Reading a Greasy, Acid-Studded Surface: A Nanobody Case Study

Let's begin with the chemical problem. This site offers a stretch of small and greasy residues, where there is little to grip, beside short helices that mix leucines with acidic groups. A binder has to bury oily side chains against the first kind of surface and still satisfy the charges on the second. Our target is a conserved domain protein from Methylococcus, and our binder is a nanobody.

Nothing here is measured: the structures are computed, and the binding changes reflect how a structure prediction model rates each mutant's interface.

The target sequence: MKIKLLAGAALGISLAAAADDPARCYNIRDPDLRNACLADTRGDKSRCYSIQDPDAKQLCLARLTGDKSRCYNVRDKDLRAACLAGMGR

The starting binder, our first baseline: QVKLEESGGGLVQAGGSLRLSCAASGSNLKFYGVGWFRQAPGKEREFVADISPGGSSTYYADSVKGRFTIYRDNYKNTVYLQMNSLKPEDTAVYYCNAEYLGLRLRYWGQGTQVTVSS

Structure prediction before any mutation:
């Protein structure tokens, strides 16, 4: 069966990079994106602390720890709202 | 808040090429996965191609595979769709869509018209 795209979501955006293969992360030149990739694929929050962009760091930490309070440290209003919504509260 | 602006559309003969651009302002597009979608009159919007935030993963609809190439230039805060070997059935309004890494936060552009004449 072909994978059905959910509401126009692309496979390369949400599913493949986040879940399965940390080796792909090392092809990413940008350090913030590489660290986010490694954090997600290995479940390793220590990689979040290496992210330089402040909002991306806090979003990484919120995602890995499940700690909704981290969302309130996100400065961008849209990102903060999306962070809070994604935590199931 | 992110604003996406598509450009590069136009009228082209079958077999020709166009390059679409999706330029972002108000945020750093490097944190977003970006996709291209298209909608012909009277039809549903359909997926064309996407690219991961790091650029290492791409995916194409079967109808465009081998003819279209998606790539990103994070320095210019822009994602491109190179469209080669264009066919009349590629005629549509093309939209870019950006989704923040790990969140359900999406932005859409206003669209750019591509018309392929036979």

Residue numbers simply count along each chain. In the starting pose, binder Lys30 forms salt bridges with target Asp30 and Asp32, while Phe31 rests on target Leu33, Asp53 and Ala56. Binder Tyr100 and Leu103 cover target Leu59, with Leu79 under the tyrosine and Ala82 and Cys83 under the leucine. Binder Leu105 lies against target Asp78 and Leu79, and Tyr107 hydrogen-bonds to Asp78. Binder Phe47, Asp50 and Arg106 touch the greasy stretch at Ala10, Ile13 and Ala9.

1. The first mutant is F31L/G54I, in the first and second binding loops. Within the binder, this pair of changes is predicted to decrease affinity for the target sharply. Phe31 covers target Leu33, Asp53 and Ala56, and Gly54 sits lightly near Ile28 and Leu33; the mutant gives no trustworthy pose. Leucine lacks the flat aromatic ring of phenylalanine, which may cost coverage, but the two changes can't be separated. The baseline stays.

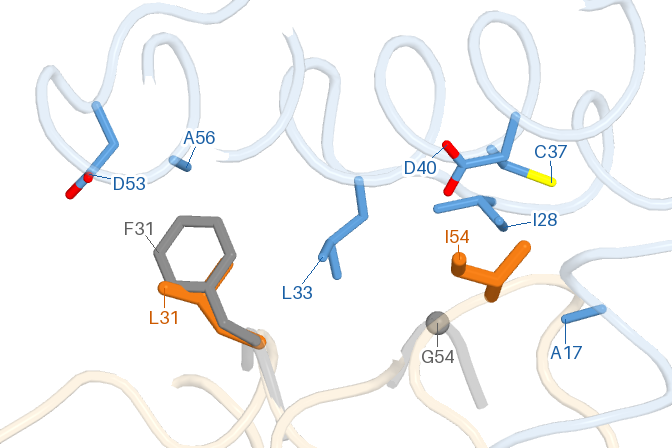
Close-up of F31L and G54I, with the old side chains gray, the new ones orange and target residues Ala17, Ile28, Leu33, Cys37, Asp40, Asp53 and Ala56 blue; the variant is laid onto the earlier design's pose. Dashes in these pictures mark polar contacts in a single prediction; the text counts only contacts that most of the models share.

2. Next comes G33I/L105I, one change in the first loop and one in the third. If we introduce it, what we will see, by prediction, is much looser binding. Gly33 has no steady target contact, while Leu105 packs against target Asp78 and Leu79. The model can't place the mutant reliably. Isoleucine adds bulk at position 33, a possible problem, though L105I may share the blame. The baseline stays.

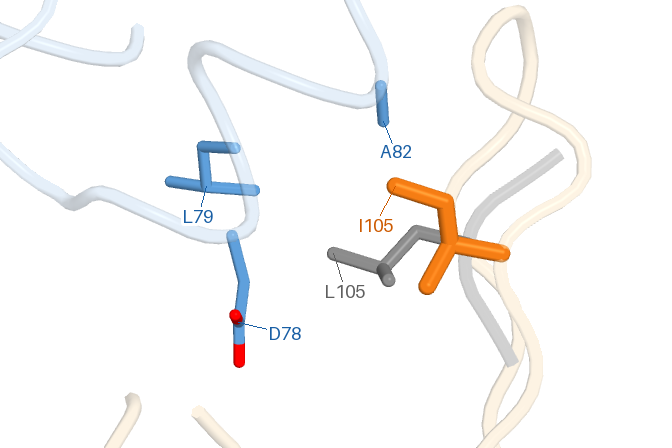
Close-up of L105I, laid onto the earlier design's pose, with target residues Asp78, Leu79 and Ala82.

3. Now G35R/T58V, at the end of the first loop and in the second. Applied to this binder, it is predicted to be beneficial for binding the target. Yet the new contacts are modest: Arg35 only grazes target Ala9, and Val58 finds no steady partner. The pose shifts, and Lys30 gives up its packing on target Leu33. These contacts don't explain the gain. Both changes carry forward into the new baseline.

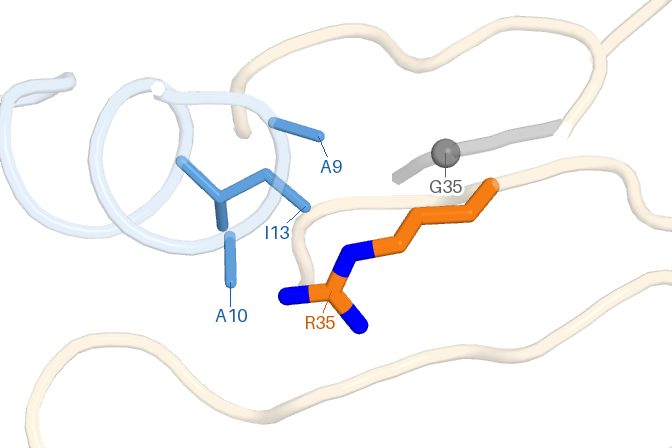
Close-up of G35R, with target residues Ala9, Ala10 and Ile13.

4. The next mutant is S52D/L105F. The model predicts that it weakens binding. Asp52 gains a salt bridge with target Lys4, where Ser52 had no steady contact. Phe105 keeps target Asp78 but trades Leu79 for Ala82, and as the pose shifts, Tyr107 loses its hydrogen bond to Asp78. That lost polar contact may outweigh the new charge pair. The baseline stays.

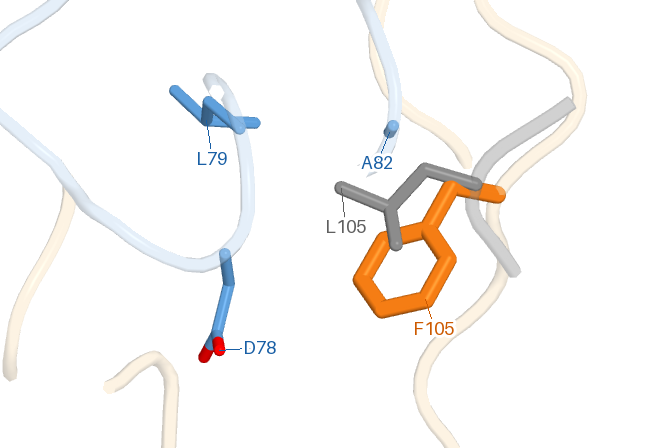
Close-up of L105F, with target residues Asp78, Leu79 and Ala82.

5. Here we try G54L/Y100E/L101Y. For this variant, the predicted binding affinity declines sharply. In the baseline, Tyr100 packs on target Leu59 and Leu79, while Gly54 and Leu101 lightly touch Leu33. No reliable pose survives. Glutamate puts a negative charge where an aromatic ring met two leucines, a plausible cause, though three changes arrive together. The baseline stays.

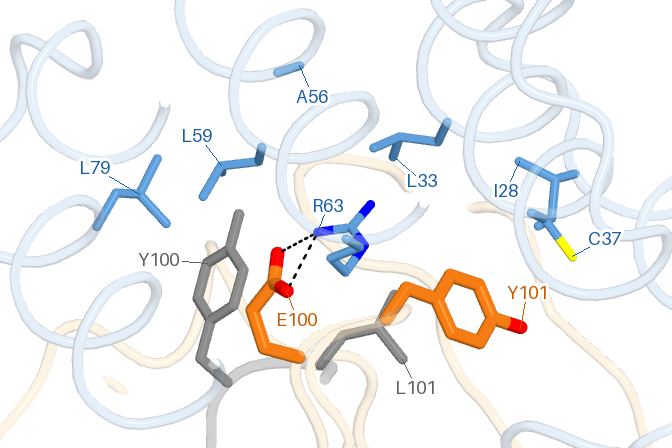
Close-up of Y100E and L101Y, with target residues Ile28, Leu33, Cys37, Ala56, Leu59, Arg63 and Leu79.

6. This mutant, R35G/S52I, restores the original glycine at position 35 and puts a greasy residue at 52. Within the binder, the combination is predicted to decrease affinity for the target by a large margin. Arg35's light touch on target Ala9 disappears, Ile52 gains no steady contact, and the pose shifts. Losing a long, charged side chain at 35 may matter, but S52I clouds the reading. The baseline stays.

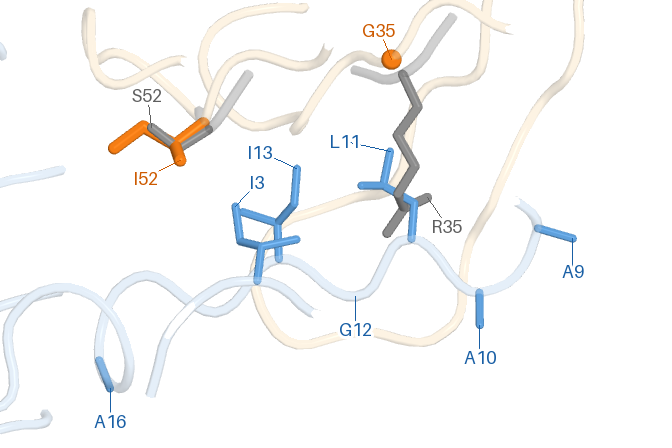
Close-up of R35G and S52I, with target residues Ile3, Ala9, Ala10, Leu11, Gly12, Ile13 and Ala16.

7. We turn to D50Q/L101P/Y107L. If we introduce these changes, what we will see is far looser binding, according to the model. In the baseline, Asp50 packs on target Ala9, Leu101 brushes Leu33, and Tyr107 both packs on and hydrogen-bonds to Asp78. The mutant has no dependable pose. Leucine at 107 cannot make that side-chain hydrogen bond, which may contribute, but the three effects remain tangled. The baseline stays.

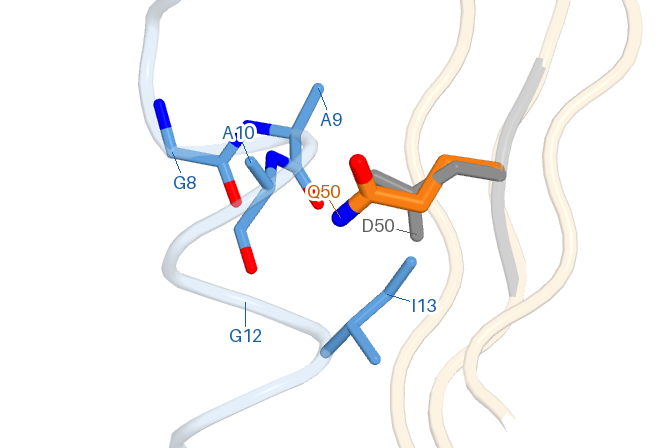
Close-up of D50Q, laid onto the earlier design's pose, with target residues Gly8, Ala9, Ala10, Gly12 and Ile13.

8. The next mutant is R35S/P53F/L101F. Applied to this binder, it is predicted to be strongly detrimental to binding the target. This one is a puzzle, because contacts increase. Phe53 packs on target Leu33, Phe101 reaches Ala36, Asp40 and Arg63, Lys30 regains Leu33, and Leu103 adds Leu79. Only Arg35's graze of Ala9 is lost, and the pose moves. The listed contacts don't account for so large a drop. The baseline stays.

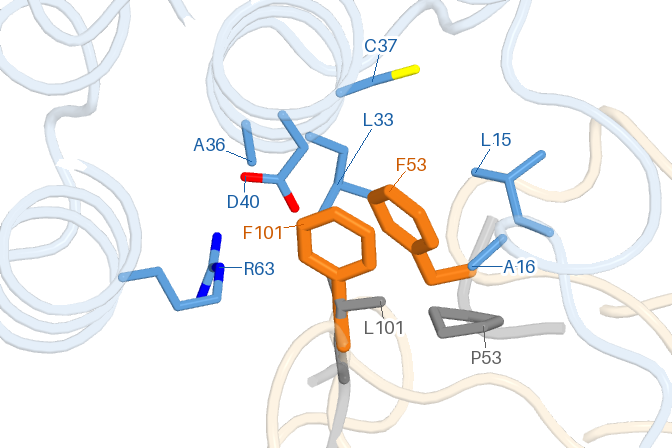
Close-up of P53F and L101F, with target residues Leu15, Ala16, Leu33, Ala36, Cys37, Asp40 and Arg63.

9. Consider S52F/S57A, both in the second loop. This mutant weakens binding in the model's prediction. Phe52 now packs on target Ser14 and Leu15, where Ser52 had no steady contact; position 57 has none before or after. The pose shifts. Perhaps the bulky ring gains its local contacts at the expense of the overall fit. The baseline stays.

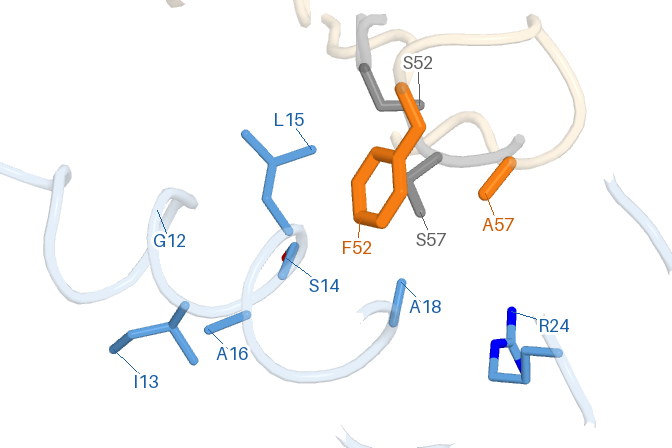
Close-up of S52F and S57A, with target residues Gly12, Ile13, Ser14, Leu15, Ala16, Ala18 and Arg24.

10. Now G33I/D50V/S52W. For this variant, the binding affinity is predicted to decline severely. Asp50 packs on target Ala9 in the baseline, while Gly33 and Ser52 have no steady target contact. With all three replaced, the model finds no pose it can trust. Two small residues become bulky and one acid loses its charge; any of these could be responsible. The baseline stays.

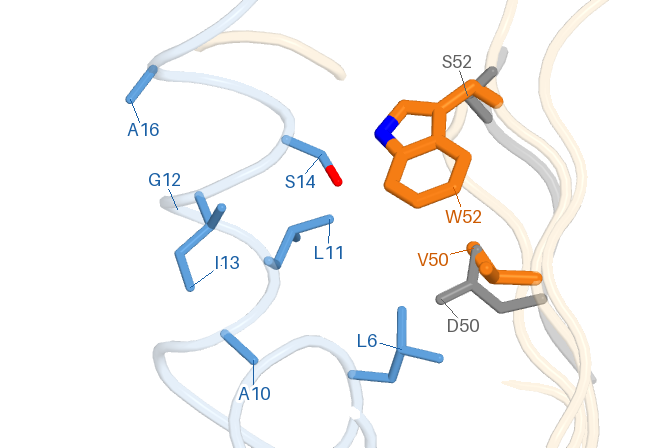
Close-up of D50V and S52W, with target residues Leu6, Ala10, Leu11, Gly12, Ile13, Ser14 and Ala16.

11. The next mutant is G33L/P53V. Within the binder, this pair is predicted to decrease affinity for the target. Val53 packs on target Leu33, which Pro53 only brushed, while Leu33 of the binder makes no steady target contact. The pose shifts. The added bulk at binder position 33 may disturb the fit, and the better local packing at 53 doesn't rescue it. The baseline stays.

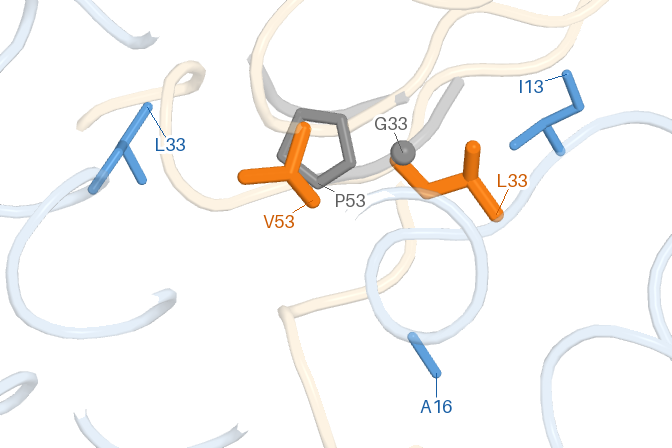
Close-up of G33L and P53V, with target residues Ile13, Ala16 and Leu33.

12. Here is G54L/L101V. If we introduce it, what we will see is looser predicted binding. Leu54 packs on target Ile28, and Lys30 regains packing on Leu33, but Val101 loses the light touch that Leu101 had there. The pose shifts. Valine's shorter side chain may explain that lost touch, though not necessarily the whole decline. The baseline stays.

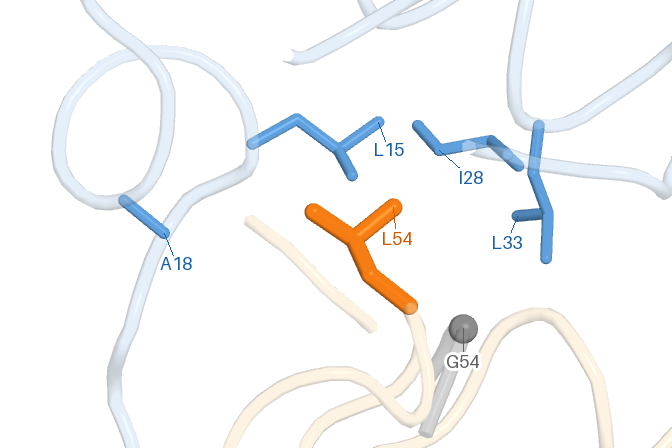
Close-up of G54L, with target residues Leu15, Ala18, Ile28 and Leu33.

13. We try a smaller side chain at 54 with G54S/L105V. Applied to this binder, it is predicted to be roughly neutral for binding the target. Ser54 packs on target Ile28, and Val105 keeps the contacts with Asp78 and Leu79 that Leu105 had, although the pose shifts. Valine is still greasy, which fits those retained contacts. With no clear gain, neither change is carried forward.

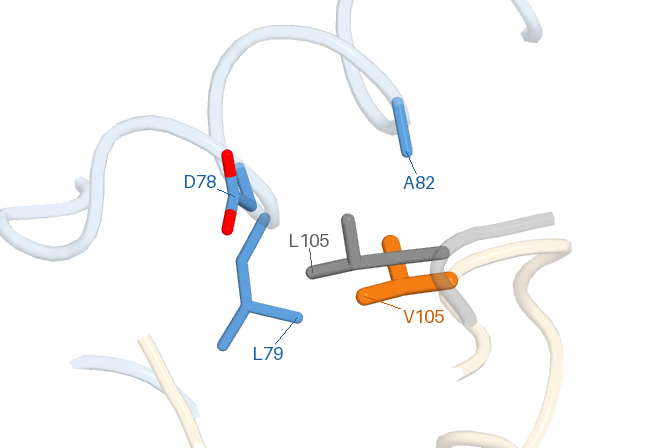
Close-up of L105V, with target residues Asp78, Leu79 and Ala82.

14. Next, R35K/Y59P. The model predicts that this mutant improves binding. Lys35 preserves the positive charge but loses Arg35's light touch on target Ala9, and Pro59 brushes Ala10 where Tyr59 brushed Ala9. The pose shifts. The contacts offer no clear reason for the improvement. Lys35 and Pro59 both enter the new baseline.

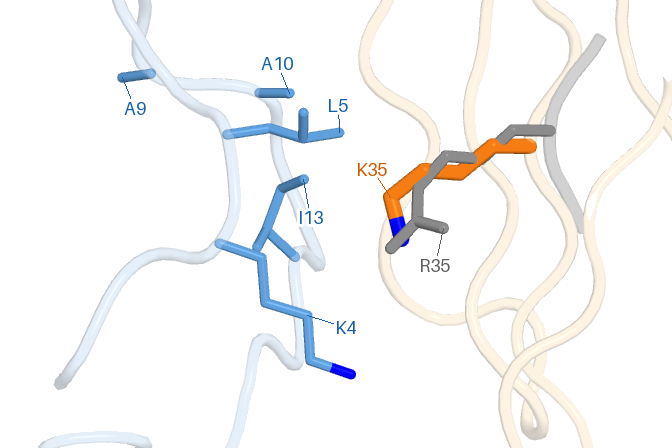
Close-up of R35K, with target residues Lys4, Leu5, Ala9, Ala10 and Ile13.

15. This mutant is G54S/S57L/P59Y, which brings tyrosine back at 59. For this variant, the binding affinity is predicted to improve. Ser54 packs on target Ile28, Leu57 on Leu15, and Tyr59 on Ala7 and Ala9. Around them, Lys35 packs on Ser14, Phe47 on Ala9, and the Asp50 side chain hydrogen-bonds to the backbone of Leu15. Broader contact with the greasy stretch likely helps, though no single change earns the credit. All three carry forward.

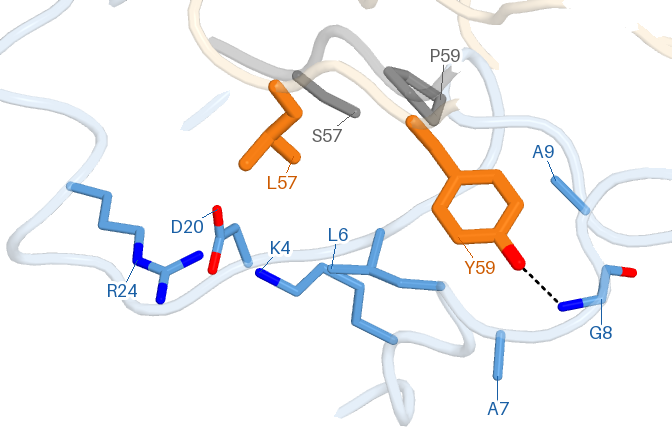
Close-up of S57L and P59Y, with target residues Lys4, Leu6, Ala7, Gly8, Ala9, Asp20 and Arg24.

16. Now K30V/S54W. Within the binder, this combination is predicted to decrease affinity for the target drastically. Lys30 holds salt bridges with target Asp30 and Asp32, and Ser54 packs on Ile28. The mutant leaves no credible pose. Valine has no charge to offer two acids, a likely part of the trouble, but S54W changes at the same time. The baseline stays.

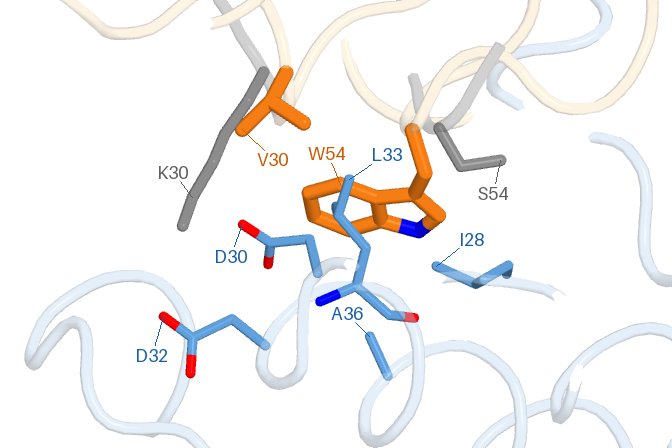
Close-up of K30V and S54W, laid onto the earlier design's pose, with target residues Ile28, Asp30, Asp32, Leu33 and Ala36.

17. Then G33V/S54W/Y59M. If we introduce these changes, what we will see is much looser predicted binding. Val33 packs on target Ile13 and Trp54 stays on Ile28, but Met59 loses Ala7 and Ala9. The pose shifts, and Lys35, Phe47 and Asp50 lose their contacts with Ser14, Ala9 and the Leu15 backbone. Losing the aromatic ring at 59 may be part of this wider retreat. The baseline stays.

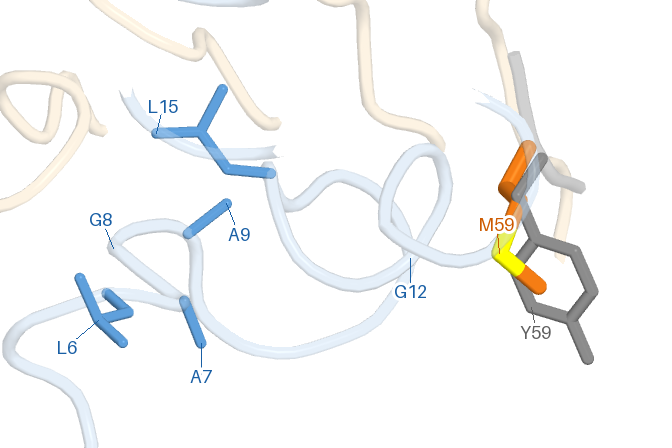
Close-up of Y59M, with target residues Leu6, Ala7, Gly8, Ala9, Gly12 and Leu15.

So the overall best is the mutant from paragraph 15. It differs from the start by G35K, G54S, S57L and T58V, and its predicted binding is far better.

The final binder: QVKLEESGGGLVQAGGSLRLSCAASGSNLKFYGVKWFRQAPGKEREFVADISPSGSLVYYADSVKGRFTIYRDNYKNTVYLQMNSLKPEDTAVYYCNAEYLGLRLRYWGQGTQVTVSS

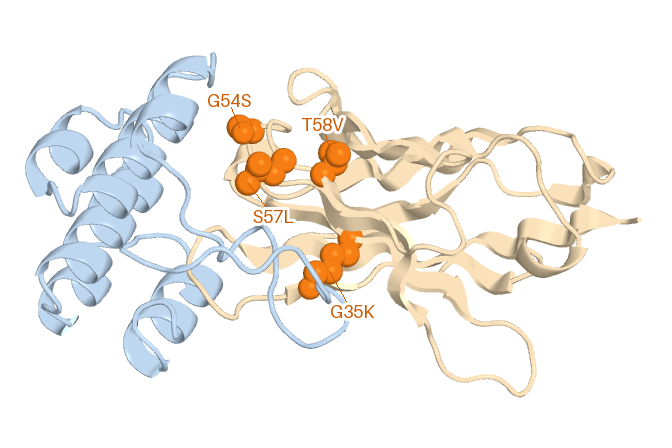
The whole final complex, with the target pale blue, the binder pale orange and the side chains that differ from the start as orange spheres.

What does this target want from a binder? The predictions favor a positive charge at binder position 30, facing target Asp30 and Asp32, and an aromatic ring at 31 over Leu33 and Ala56. In the third loop, they favor Tyr100 and Leu103 on the leucine-rich helices, a greasy residue at 105, and Tyr107 hydrogen-bonded to Asp78. Position 103 is never tested, and valine at 105 looks tolerable.

Against the greasy stretch, the best design uses Lys35, Phe47, Asp50, Leu57 and Tyr59. Lysine or arginine at 35 appears in the improved mutants, and glycine or serine there in poorer ones, always with other changes. Position 59 is less settled, since proline also appears in an improvement. Asp50 looks worth keeping: neither glutamine nor valine succeeds in its place, though neither is tested alone.

What should we avoid? The predictions argue against bulk at 33 and 52, and against large greasy side chains at 54, where serine fares better. They also favor keeping Pro53 and Leu101. Most of these lessons come from combined changes, so they are leads rather than proofs. And a new contact is not enough: several mutants gain one and still lose predicted affinity. The whole interface has to fit together.